# Reading an antibody interface with antibiotic biosynthesis monooxygenase, mutant by mutant

Target, antibiotic biosynthesis monooxygenase: MIVRTWHGCVPLAYRQGFAEHLAVTGVQHAESVAGNCGAFVRQEIQGQYAHFFLATYWESLQAIKRFAGEDYHIAVTYPDDEAFALISDPCVFHHQVDDVIPNALGLVESQG

Starting antibody Fv: VH: QVQLVQSGAEVKKPGASVKVSCKASGYTSLLAYINWVRQAPGQGLEWMGWIFVYRGLTDYAQKVQGRVTMTADTSTSTAYMDLRSLRSDDTAVYYCARFDLRSKTRGLDVWGQGTTVTVSS VL: DIVMTQTPLSLSVTPGQPASISCKSSQSVLRRRGRTRLYWYLQKPGQPPQLLIYEVSKRASGVPDRFSGSGSGTDFTLKISRVEAEDVGIYYCMQNYNGRATFGQGTKVEIK

A model of the two together, with the target as the first chain:
Amino acid sequence: MIVRTWHGCVPLAYRQGFAEHLAVTGVQHAESVAGNCGAFVRQEIQGQYAHFFLATYWESLQAIKRFAGEDYHIAVTYPDDEAFALISDPCVFHHQVDDVIPNALGLVESQG
Amino acid sequence: QVQLVQSGAEVKKPGASVKVSCKASGYTSLLAYINWVRQAPGQGLEWMGWIFVYRGLTDYAQKVQGRVTMTADTSTSTAYMDLRSLRSDDTAVYYCARFDLRSKTRGLDVWGQGTTVTVSS
Amino acid sequence: DIVMTQTPLSLSVTPGQPASISCKSSQSVLRRRGRTRLYWYLQKPGQPPQLLIYEVSKRASGVPDRFSGSGSGTDFTLKISRVEAEDVGIYYCMQNYNGRATFGQGTKVEIK
């Protein structure tokens, strides 16, 4: 299983609006692609910015390419990202991960 | 209100190709998947694939992989399904249907009227 | 691919009587965070399919409350509390767990 990690940040004034935007764009897009195993967002406030980390989990590189295209190391962008003054990392990283421990399977995702 | 209007009926010979169009009118979104679903006479619905309009990314059903190409022209709000090397069992009504990432149903909530494609010798 | 199996394939109902259609998936269609990507469509004679029920039990806009959906895991049911003449057509369940939709075989509902 492969995890793809994206990071970006927005000014605090845009935090809630961007959180809703990301849920509809990056999260829902990833979950709508065959071979996706999950999509999770974490937030962290540092100074005057809200930082967002989107972790998407995939069965294979082929699945990631259905989401991100052939240039899959480049961050996927969406219409209206600029409306939130988004500062996105332009590149994303991929890590091979082992399977989830079976007895904890239902507790993998964050509750909020 | 979004409406999907498809191109007219087609009659083809085996081995030919067909290209069906699907034009969106009303409020249109770049965050849409245009799905193609076909229905052979007297049969059920069969999903063929989708195109994600914004990125031009596609996913095809295994049964039609290699024979189908789906494209979109955002300037005209029109999606296309090109099916090649036609066989008699490709005779069907071909529907386009929209899934929008922002829709509350998260399903195929808008359908075109259908395009009848007949493949006969 | 996730196989969807409907029963019965044909149903003849006296006007005003209830109808019930079963749909079984070959594997779970539950996404993380408790969402189940299970849908019901009606195809009236000579028309394209129309959405009736989304996320197992939620009625689409304009759908009468005599239609109800239920189920969990792999077993789902559509009920029509009182069948009317306008309900004639073929009913399909559909899953869209990961963007690769599959349909049940269809259940033809007729008035006798």

The site centered on target residues Val24 to Ser32, a largely helical stretch, and continued through the Ala34 loop to a strand bearing Ala39 and Phe40. VH CDR3 and the VL loops covered much of this surface, while VH CDR1 and CDR2 reached target Arg66 to Ala68 and the loop around Pro79. Numbering is sequential along each chain, and antibody residues are marked VH or VL.

All structures and effects on binding were computed, and none has been tested by experiment. Each mutant was compared with the template, the best design up to that point, beginning with the starting Fv.

## 1. VH Leu57→Asp/Asp59→His

In CDR2, VH Leu57 lay against target Phe67, and VH Asp59 against target Arg66. The calculation strongly disfavored the mutant, and the template stayed.

No reliable pose emerged, so the new contacts were unknown. Placing a charge beside a phenyl ring, or removing an acid beside an arginine, could each have been costly.

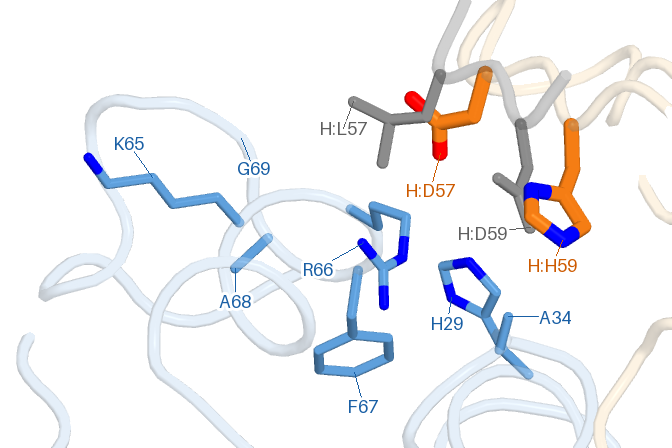
VH Leu57→Asp/Asp59→His near target Arg66 and Phe67, with old side chains gray, new ones orange and target residues blue. Only one of the repeated predictions is pictured each time, with dashes for its possible hydrogen bonds; the text counts only contacts that most of the models share.

## 2. VL Arg33→Ser/Asn98→Glu

The backbone of VL Arg33 hydrogen-bonded to target Glu109. VL Asn98 rested on target Ala34, their backbones joined by a hydrogen bond. This pair was disfavored and set aside.

The antibody could not be placed with confidence. A new carboxylate near target Glu31 may have been repelled, although the two mutations were not separated here.

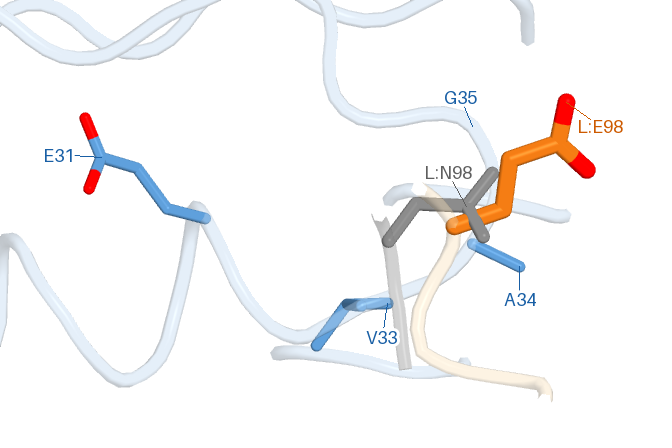
VL Asn98→Glu beside target Glu31, Val33 and Ala34.

## 3. VH Arg102→Asn/VL Arg35→Ser

VH Arg102 leaned on target Val24, whereas VL Arg35 only grazed target Gln28. The calculation showed no real preference, so both arginines remained.

VH Asn102 just brushed Val24, VL Ser35 had no lasting partner, and VH Phe99 left target Ser32. These contacts apparently contributed little in this template.

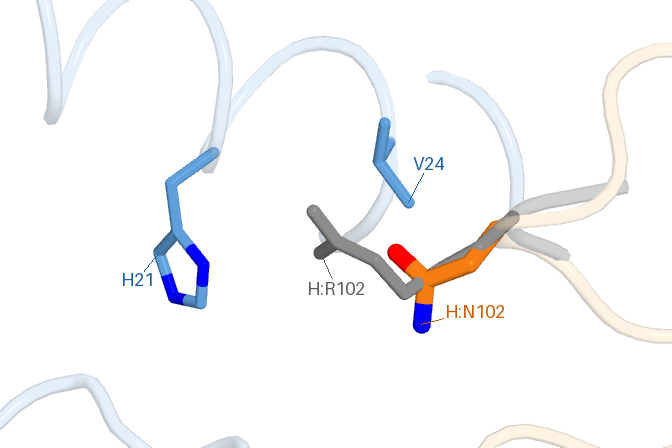
VH Arg102→Asn with target His21 and Val24.

## 4. VH Arg106→Leu

VH Arg106, in CDR3, both packed against and hydrogen-bonded to target Gln28. Leucine was favored by the calculation, and this mutant became the template.

VH Leu106 kept the packing without the hydrogen bond. VL Arg37 gained a hydrogen bond to target Ser32, while VH Tyr33 lost its packing there and VL Arg32 left target Glu109. Leucine may have covered the glutamine without the cost of partly burying a charge.

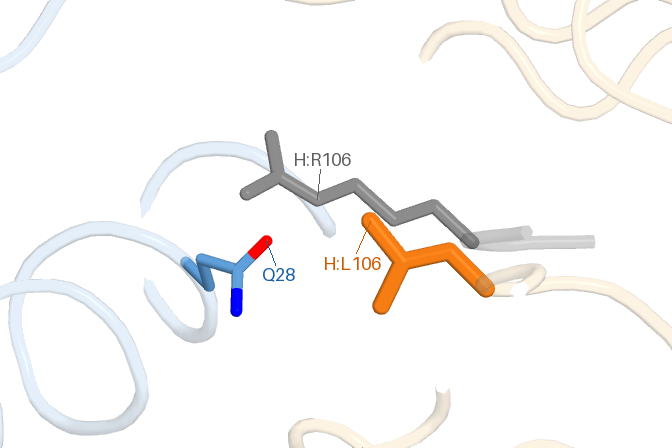
VH Arg106→Leu against target Gln28.

## 5. VL Arg32→Ser/Arg33→Ser

In this template, VL Arg32 of CDR1 had no persistent contact, and VL Arg33 hydrogen-bonded to the backbone of target Ala39. The calculation favored the serines, and both were carried forward.

VL Ser32 hydrogen-bonded to target Glu31 and the Ala39 backbone and sat against Phe40. VL Ser33 bonded to Glu31 through both backbone and side chain, though VL Arg37 lost its bond to target Ser32. Smaller side chains probably let the loop settle close enough for short polar contacts.

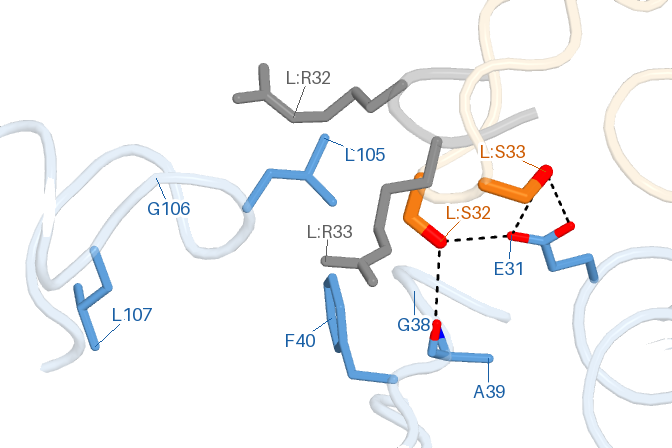
VL Arg32→Ser/Arg33→Ser near target Glu31, Ala39 and Phe40.

## 6. VH Leu31→Asp/Tyr33→Phe

Within CDR1, VH Leu31 touched target Pro79, and VH Tyr33 skimmed target His29, Ser32 and Val33. This mutant was favored and replaced the template.

VH Asp31 still met Pro79, and VH Phe33 packed against His29. VH Asp59 picked up contact with target Arg66, and VL Arg37 regained its bond to target Ser32. Losing the hydroxyl may have helped the ring seat itself, but neither mutation was tested alone.

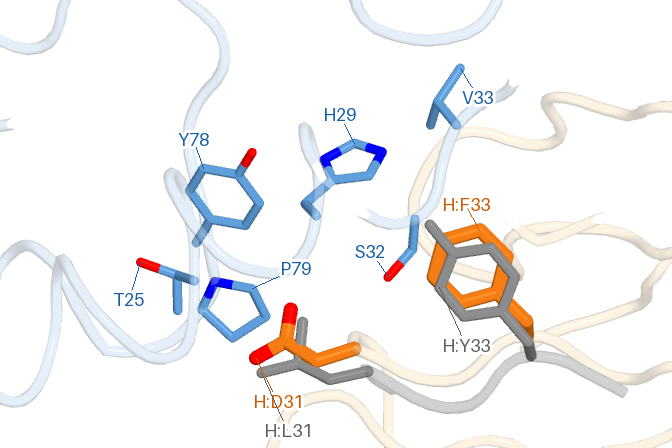
VH Leu31→Asp/Tyr33→Phe with target His29, Ser32 and Pro79.

## 7. VL Lys58→Asn

VL Lys58, in CDR2, made no sustained contact with the target. The calculation was essentially indifferent to the mutation, and lysine was kept.

VL Asn58 found no partner either, as expected for a position away from the interface.

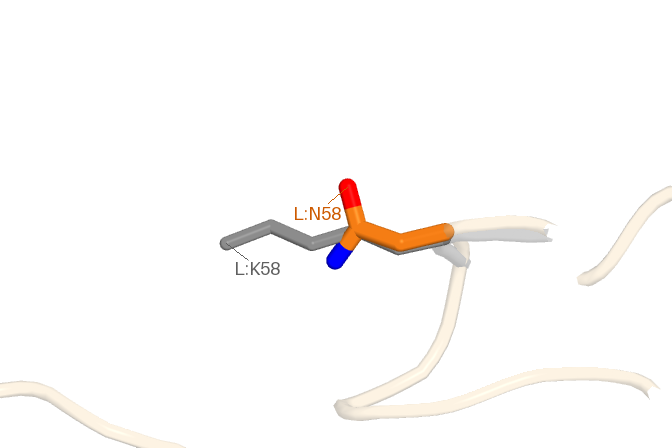
VL Lys58→Asn, with no target residue near enough to be drawn.

## 8. VH Asp31→Glu/Phe52→Ser

VH Asp31 contacted target Pro79, and the ring of VH Phe52 rested on target His29. The mutant was neither favored nor disfavored, leaving the template unchanged.

VH Glu31 reached target Tyr78 as well as Pro79, while VH Ser52 held no contact. VH Tyr54 came off Tyr78 and Pro79, VH Arg55 moved its hydrogen bond from the backbone of target Ala68 to that of Thr77, and VH Leu57 added target Gly69. The gains and losses may have canceled.

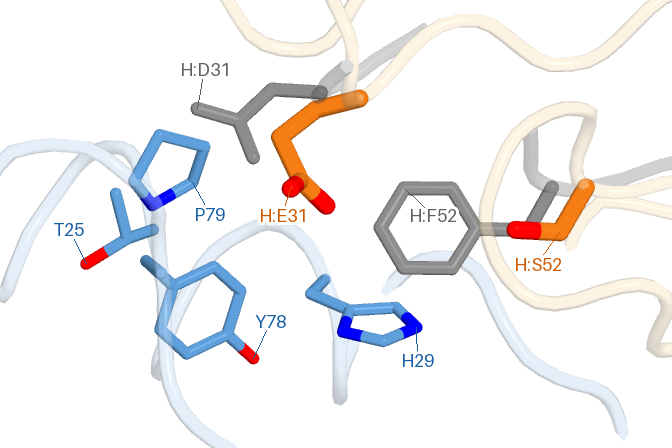
VH Asp31→Glu/Phe52→Ser near target His29, Tyr78 and Pro79.

## 9. VL Ser33→Lys

VL Ser33 held target Glu31 through backbone and side-chain hydrogen bonds. Lysine came out about level in the calculation and was not adopted.

VL Lys33 formed a salt bridge with Glu31 and bonded to the backbone of target Ala39. However, VL Ser32 lost Glu31 and Phe40, and VH Arg102 lost a hydrogen bond to the backbone of target Pro79. The salt bridge seemingly did no more than replace what was lost.

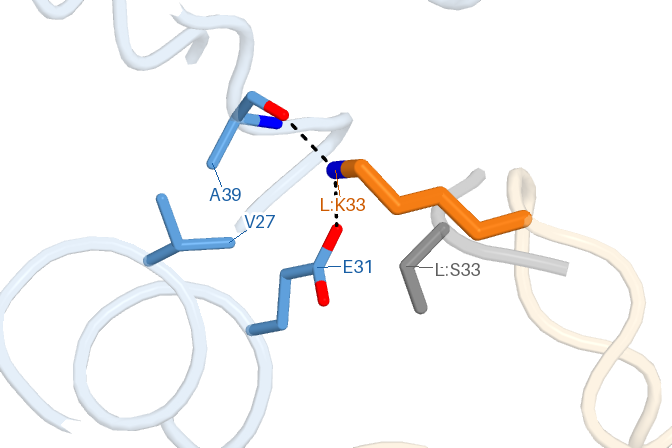
VL Ser33→Lys beside target Val27, Glu31 and Ala39.

## 10. VH Leu101→Ile/VL Gly99→Glu

VH Leu101, in CDR3, nestled against target Gln28 and His29, its backbone hydrogen-bonded to Gln28. VL Gly99 lay at the edge of contact with target Ser32. The pair was heavily disfavored and dropped.

Modeling gave no dependable complex. The β-branched isoleucine might have fitted the helix poorly, or glutamate might have crowded a space suited to glycine.

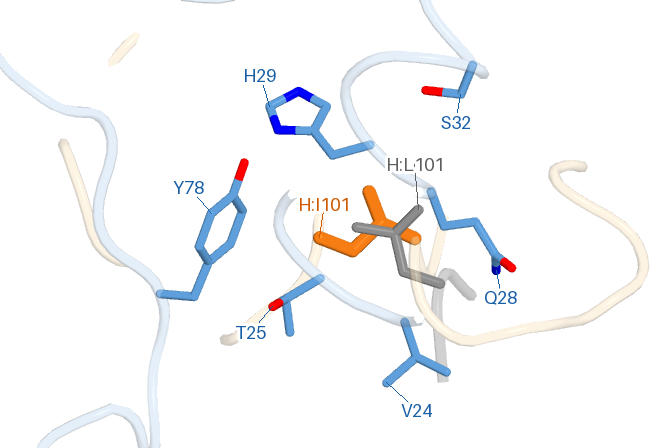
VH Leu101→Ile among target Thr25, Gln28 and His29.

## 11. VH Phe33→Tyr/Leu57→His

VH Phe33 sat on target His29, and VH Leu57 on target Phe67. The calculation disfavored this mutant by a wide margin, so the template stood.

VH Tyr33 kept the packing and added a hydrogen bond to His29. VH His57 bonded to the backbones of target Arg66, Phe67 and Gly69, but VH Asp31 and Arg102 lost their contacts with target Pro79. The new hydrogen bonds may not have repaid the cost of stripping water from polar groups and giving up leucine's hydrophobic contact.

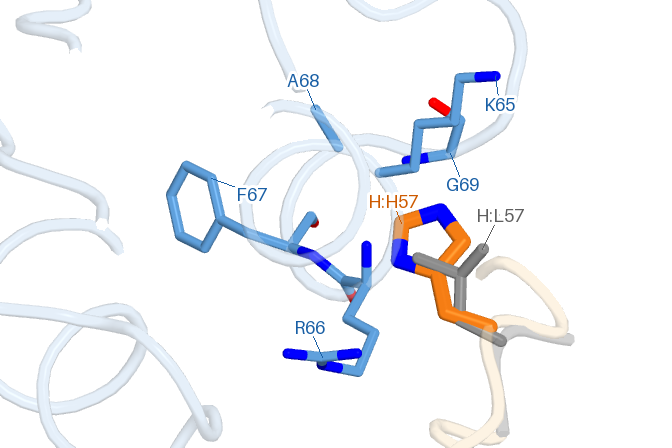
VH Leu57→His alongside target Arg66, Phe67, Ala68 and Gly69.

## 12. VH Asp59→Tyr/VL Arg37→Thr

VH Asp59 adjoined target Arg66, and VL Arg37 hydrogen-bonded to target Ser32. Strongly disfavored by the calculation, these mutations went no further.

VH Tyr59 packed against target Ala34 and Arg66, while VL Thr37 made no stable contact. VL Arg31 switched its hydrogen bond from target Asn36 to Ser32, which VH Phe33 also touched. Losing the negative charge near Arg66, or the long reach of VL Arg37, could explain the result.

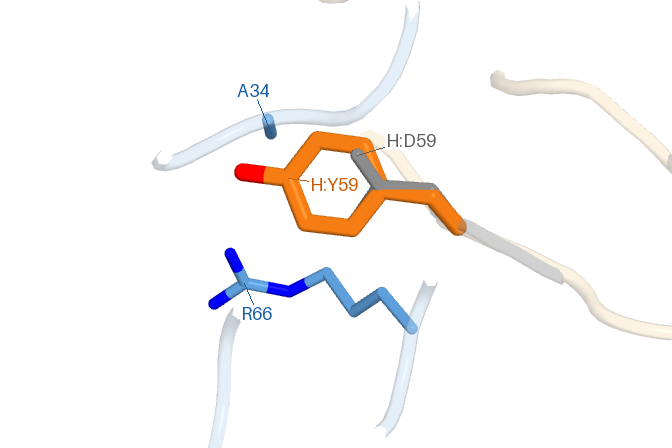
VH Asp59→Tyr with target Ala34 and Arg66.

## 13. VL Asn98→Ser/Arg100→Tyr

Both CDR3 residues touched target Ala34. VL Asn98 also bonded to its backbone, and VL Arg100 lay near the like charge of target Arg66. The calculation sharply disfavored the mutant, and the template was retained.

VL Ser98 kept the backbone bond but lost the packing, and VL Tyr100 stayed on Ala34. VH Asp59 gained a salt bridge to Arg66, while VH Leu57 left target Phe67. Lost packing may have outweighed the apparently better arrangement of charges.

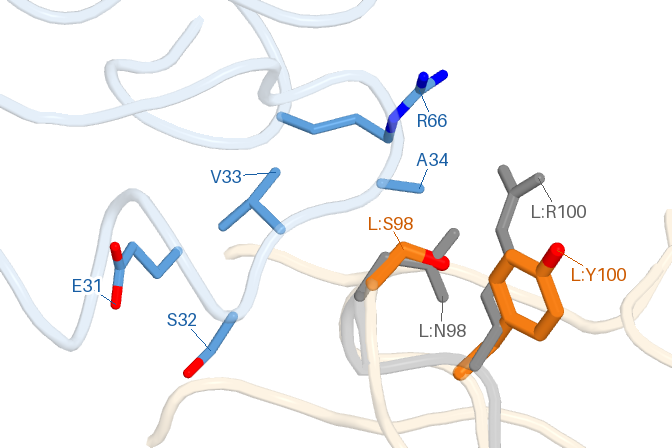
VL Asn98→Ser/Arg100→Tyr near target Ala34 and Arg66.

## 14. VH Phe99→Thr/VL Asn98→Tyr

VH Phe99 covered target Ser32, while VL Asn98 packed and bonded at target Ala34. This combination was disfavored and not kept.

VH Thr99 fell out of contact, and VH Phe33 moved onto Ser32. VL Tyr98 preserved the Ala34 contacts, but VL Ser33 lost its backbone bond to target Glu31, and VH Arg102 its bond to target Pro79. A bulky tyrosine or a small polar threonine may have unsettled neighboring loops.

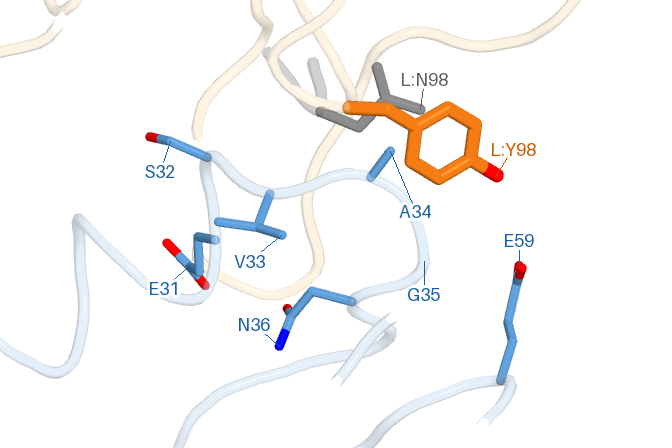
VL Asn98→Tyr beside target Glu31, Ala34 and Asn36.

## 15. VH Asp31→Leu/Phe99→Leu

VH Asp31 lay on target Pro79, and VH Phe99 on target Ser32. The calculation favored the two leucines, which entered the template.

VH Leu31, the starting residue, packed against Pro79. VH Leu99 had no regular target contact, VH Phe33 took up Ser32, and VL Arg37 lost its bond there. Leucine plausibly suited the nonpolar proline ring, but aspartate had also been part of favored mutant 6, and the contacts did not reveal which mutation mattered.

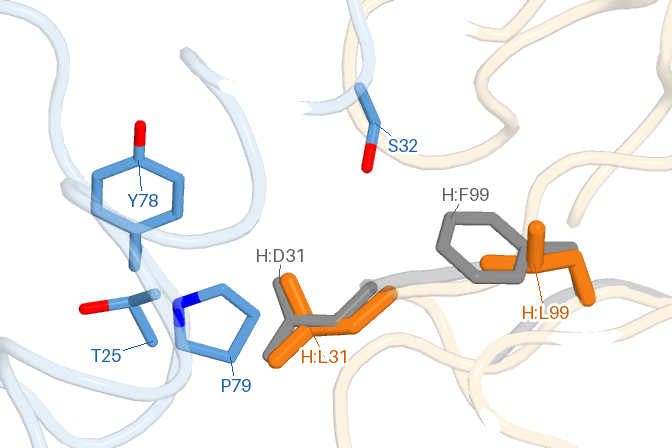
VH Asp31→Leu/Phe99→Leu with target Ser32, Tyr78 and Pro79.

## 16. VH Leu101→Trp/VL Arg35→Tyr

VH Leu101 fitted against target Gln28 and His29. Its backbone hydrogen-bonded to Gln28, as did VL Arg35 in this template. The mutant was strongly disfavored, and the template held.

VH Trp101 spread over target Thr25, Gln28, His29 and Tyr78 but lacked the backbone bond, and VL Tyr35 was disengaged. VH Phe33, Trp50 and Leu57 lost target Ser32, Val33 and Phe67, respectively. The large indole may have propped the surfaces apart, though losing the arginine could also have contributed.

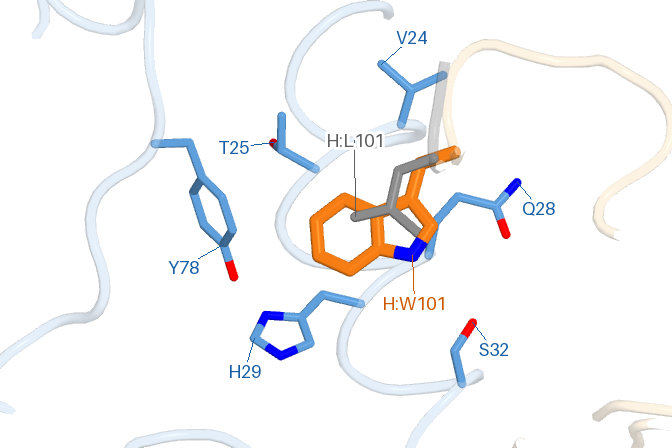
VH Leu101→Trp among target Thr25, Gln28, His29 and Tyr78.

## The resulting design and what the target wants

Mutant 15 was the best overall, and the calculation strongly favored it over the start. It carried VH Tyr33→Phe/Phe99→Leu/Arg106→Leu and VL Arg32→Ser/Arg33→Ser, and its interface was modeled with confidence.

Final Fv: VH: QVQLVQSGAEVKKPGASVKVSCKASGYTSLLAFINWVRQAPGQGLEWMGWIFVYRGLTDYAQKVQGRVTMTADTSTSTAYMDLRSLRSDDTAVYYCARLDLRSKTLGLDVWGQGTTVTVSS VL: DIVMTQTPLSLSVTPGQPASISCKSSQSVLRSSGRTRLYWYLQKPGQPPQLLIYEVSKRASGVPDRFSGSGSGTDFTLKISRVEAEDVGIYYCMQNYNGRATFGQGTKVEIK

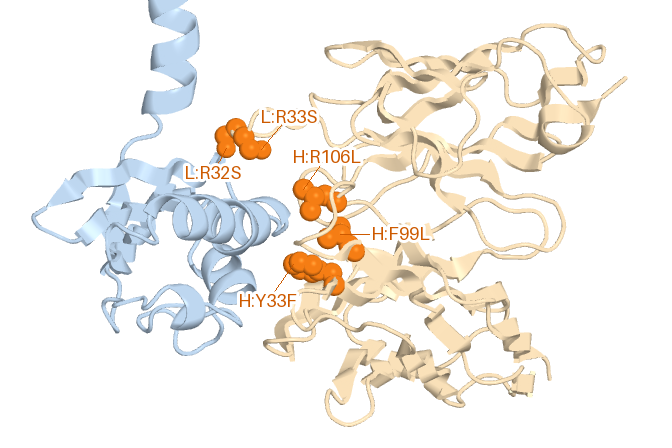
The whole final complex, with the target pale blue, the antibody pale orange and side chains that differ from the start as orange spheres.

On VH, the predictions favored nonpolar side chains of moderate size: Leu101 and Leu106 at target Gln28, Phe33 near target His29 and Ser32, Leu57 on target Phe67, and Leu31 on target Pro79, the last together with VH Leu99. Of these, only VH Leu106 was supported by a single mutation.

On VL, they favored small hydrogen-bonding residues facing target Glu31 and Ala39, namely VL Ser32 and Ser33, although lysine was tolerated at 33. They also favored keeping VL Asn98 and Arg100 at target Ala34, VL Arg37 near target Ser32, and the acidic VH Asp59 beside target Arg66.

The changes to avoid, all inferred from paired mutations, were polar residues at VH 57, β-branching or extra bulk at VH 101, loss of the acid at VH 59, replacement of VL Asn98, and glutamate in place of VL Gly99. Extra hydrogen bonds or salt bridges did not ensure better predicted binding when existing packing was lost.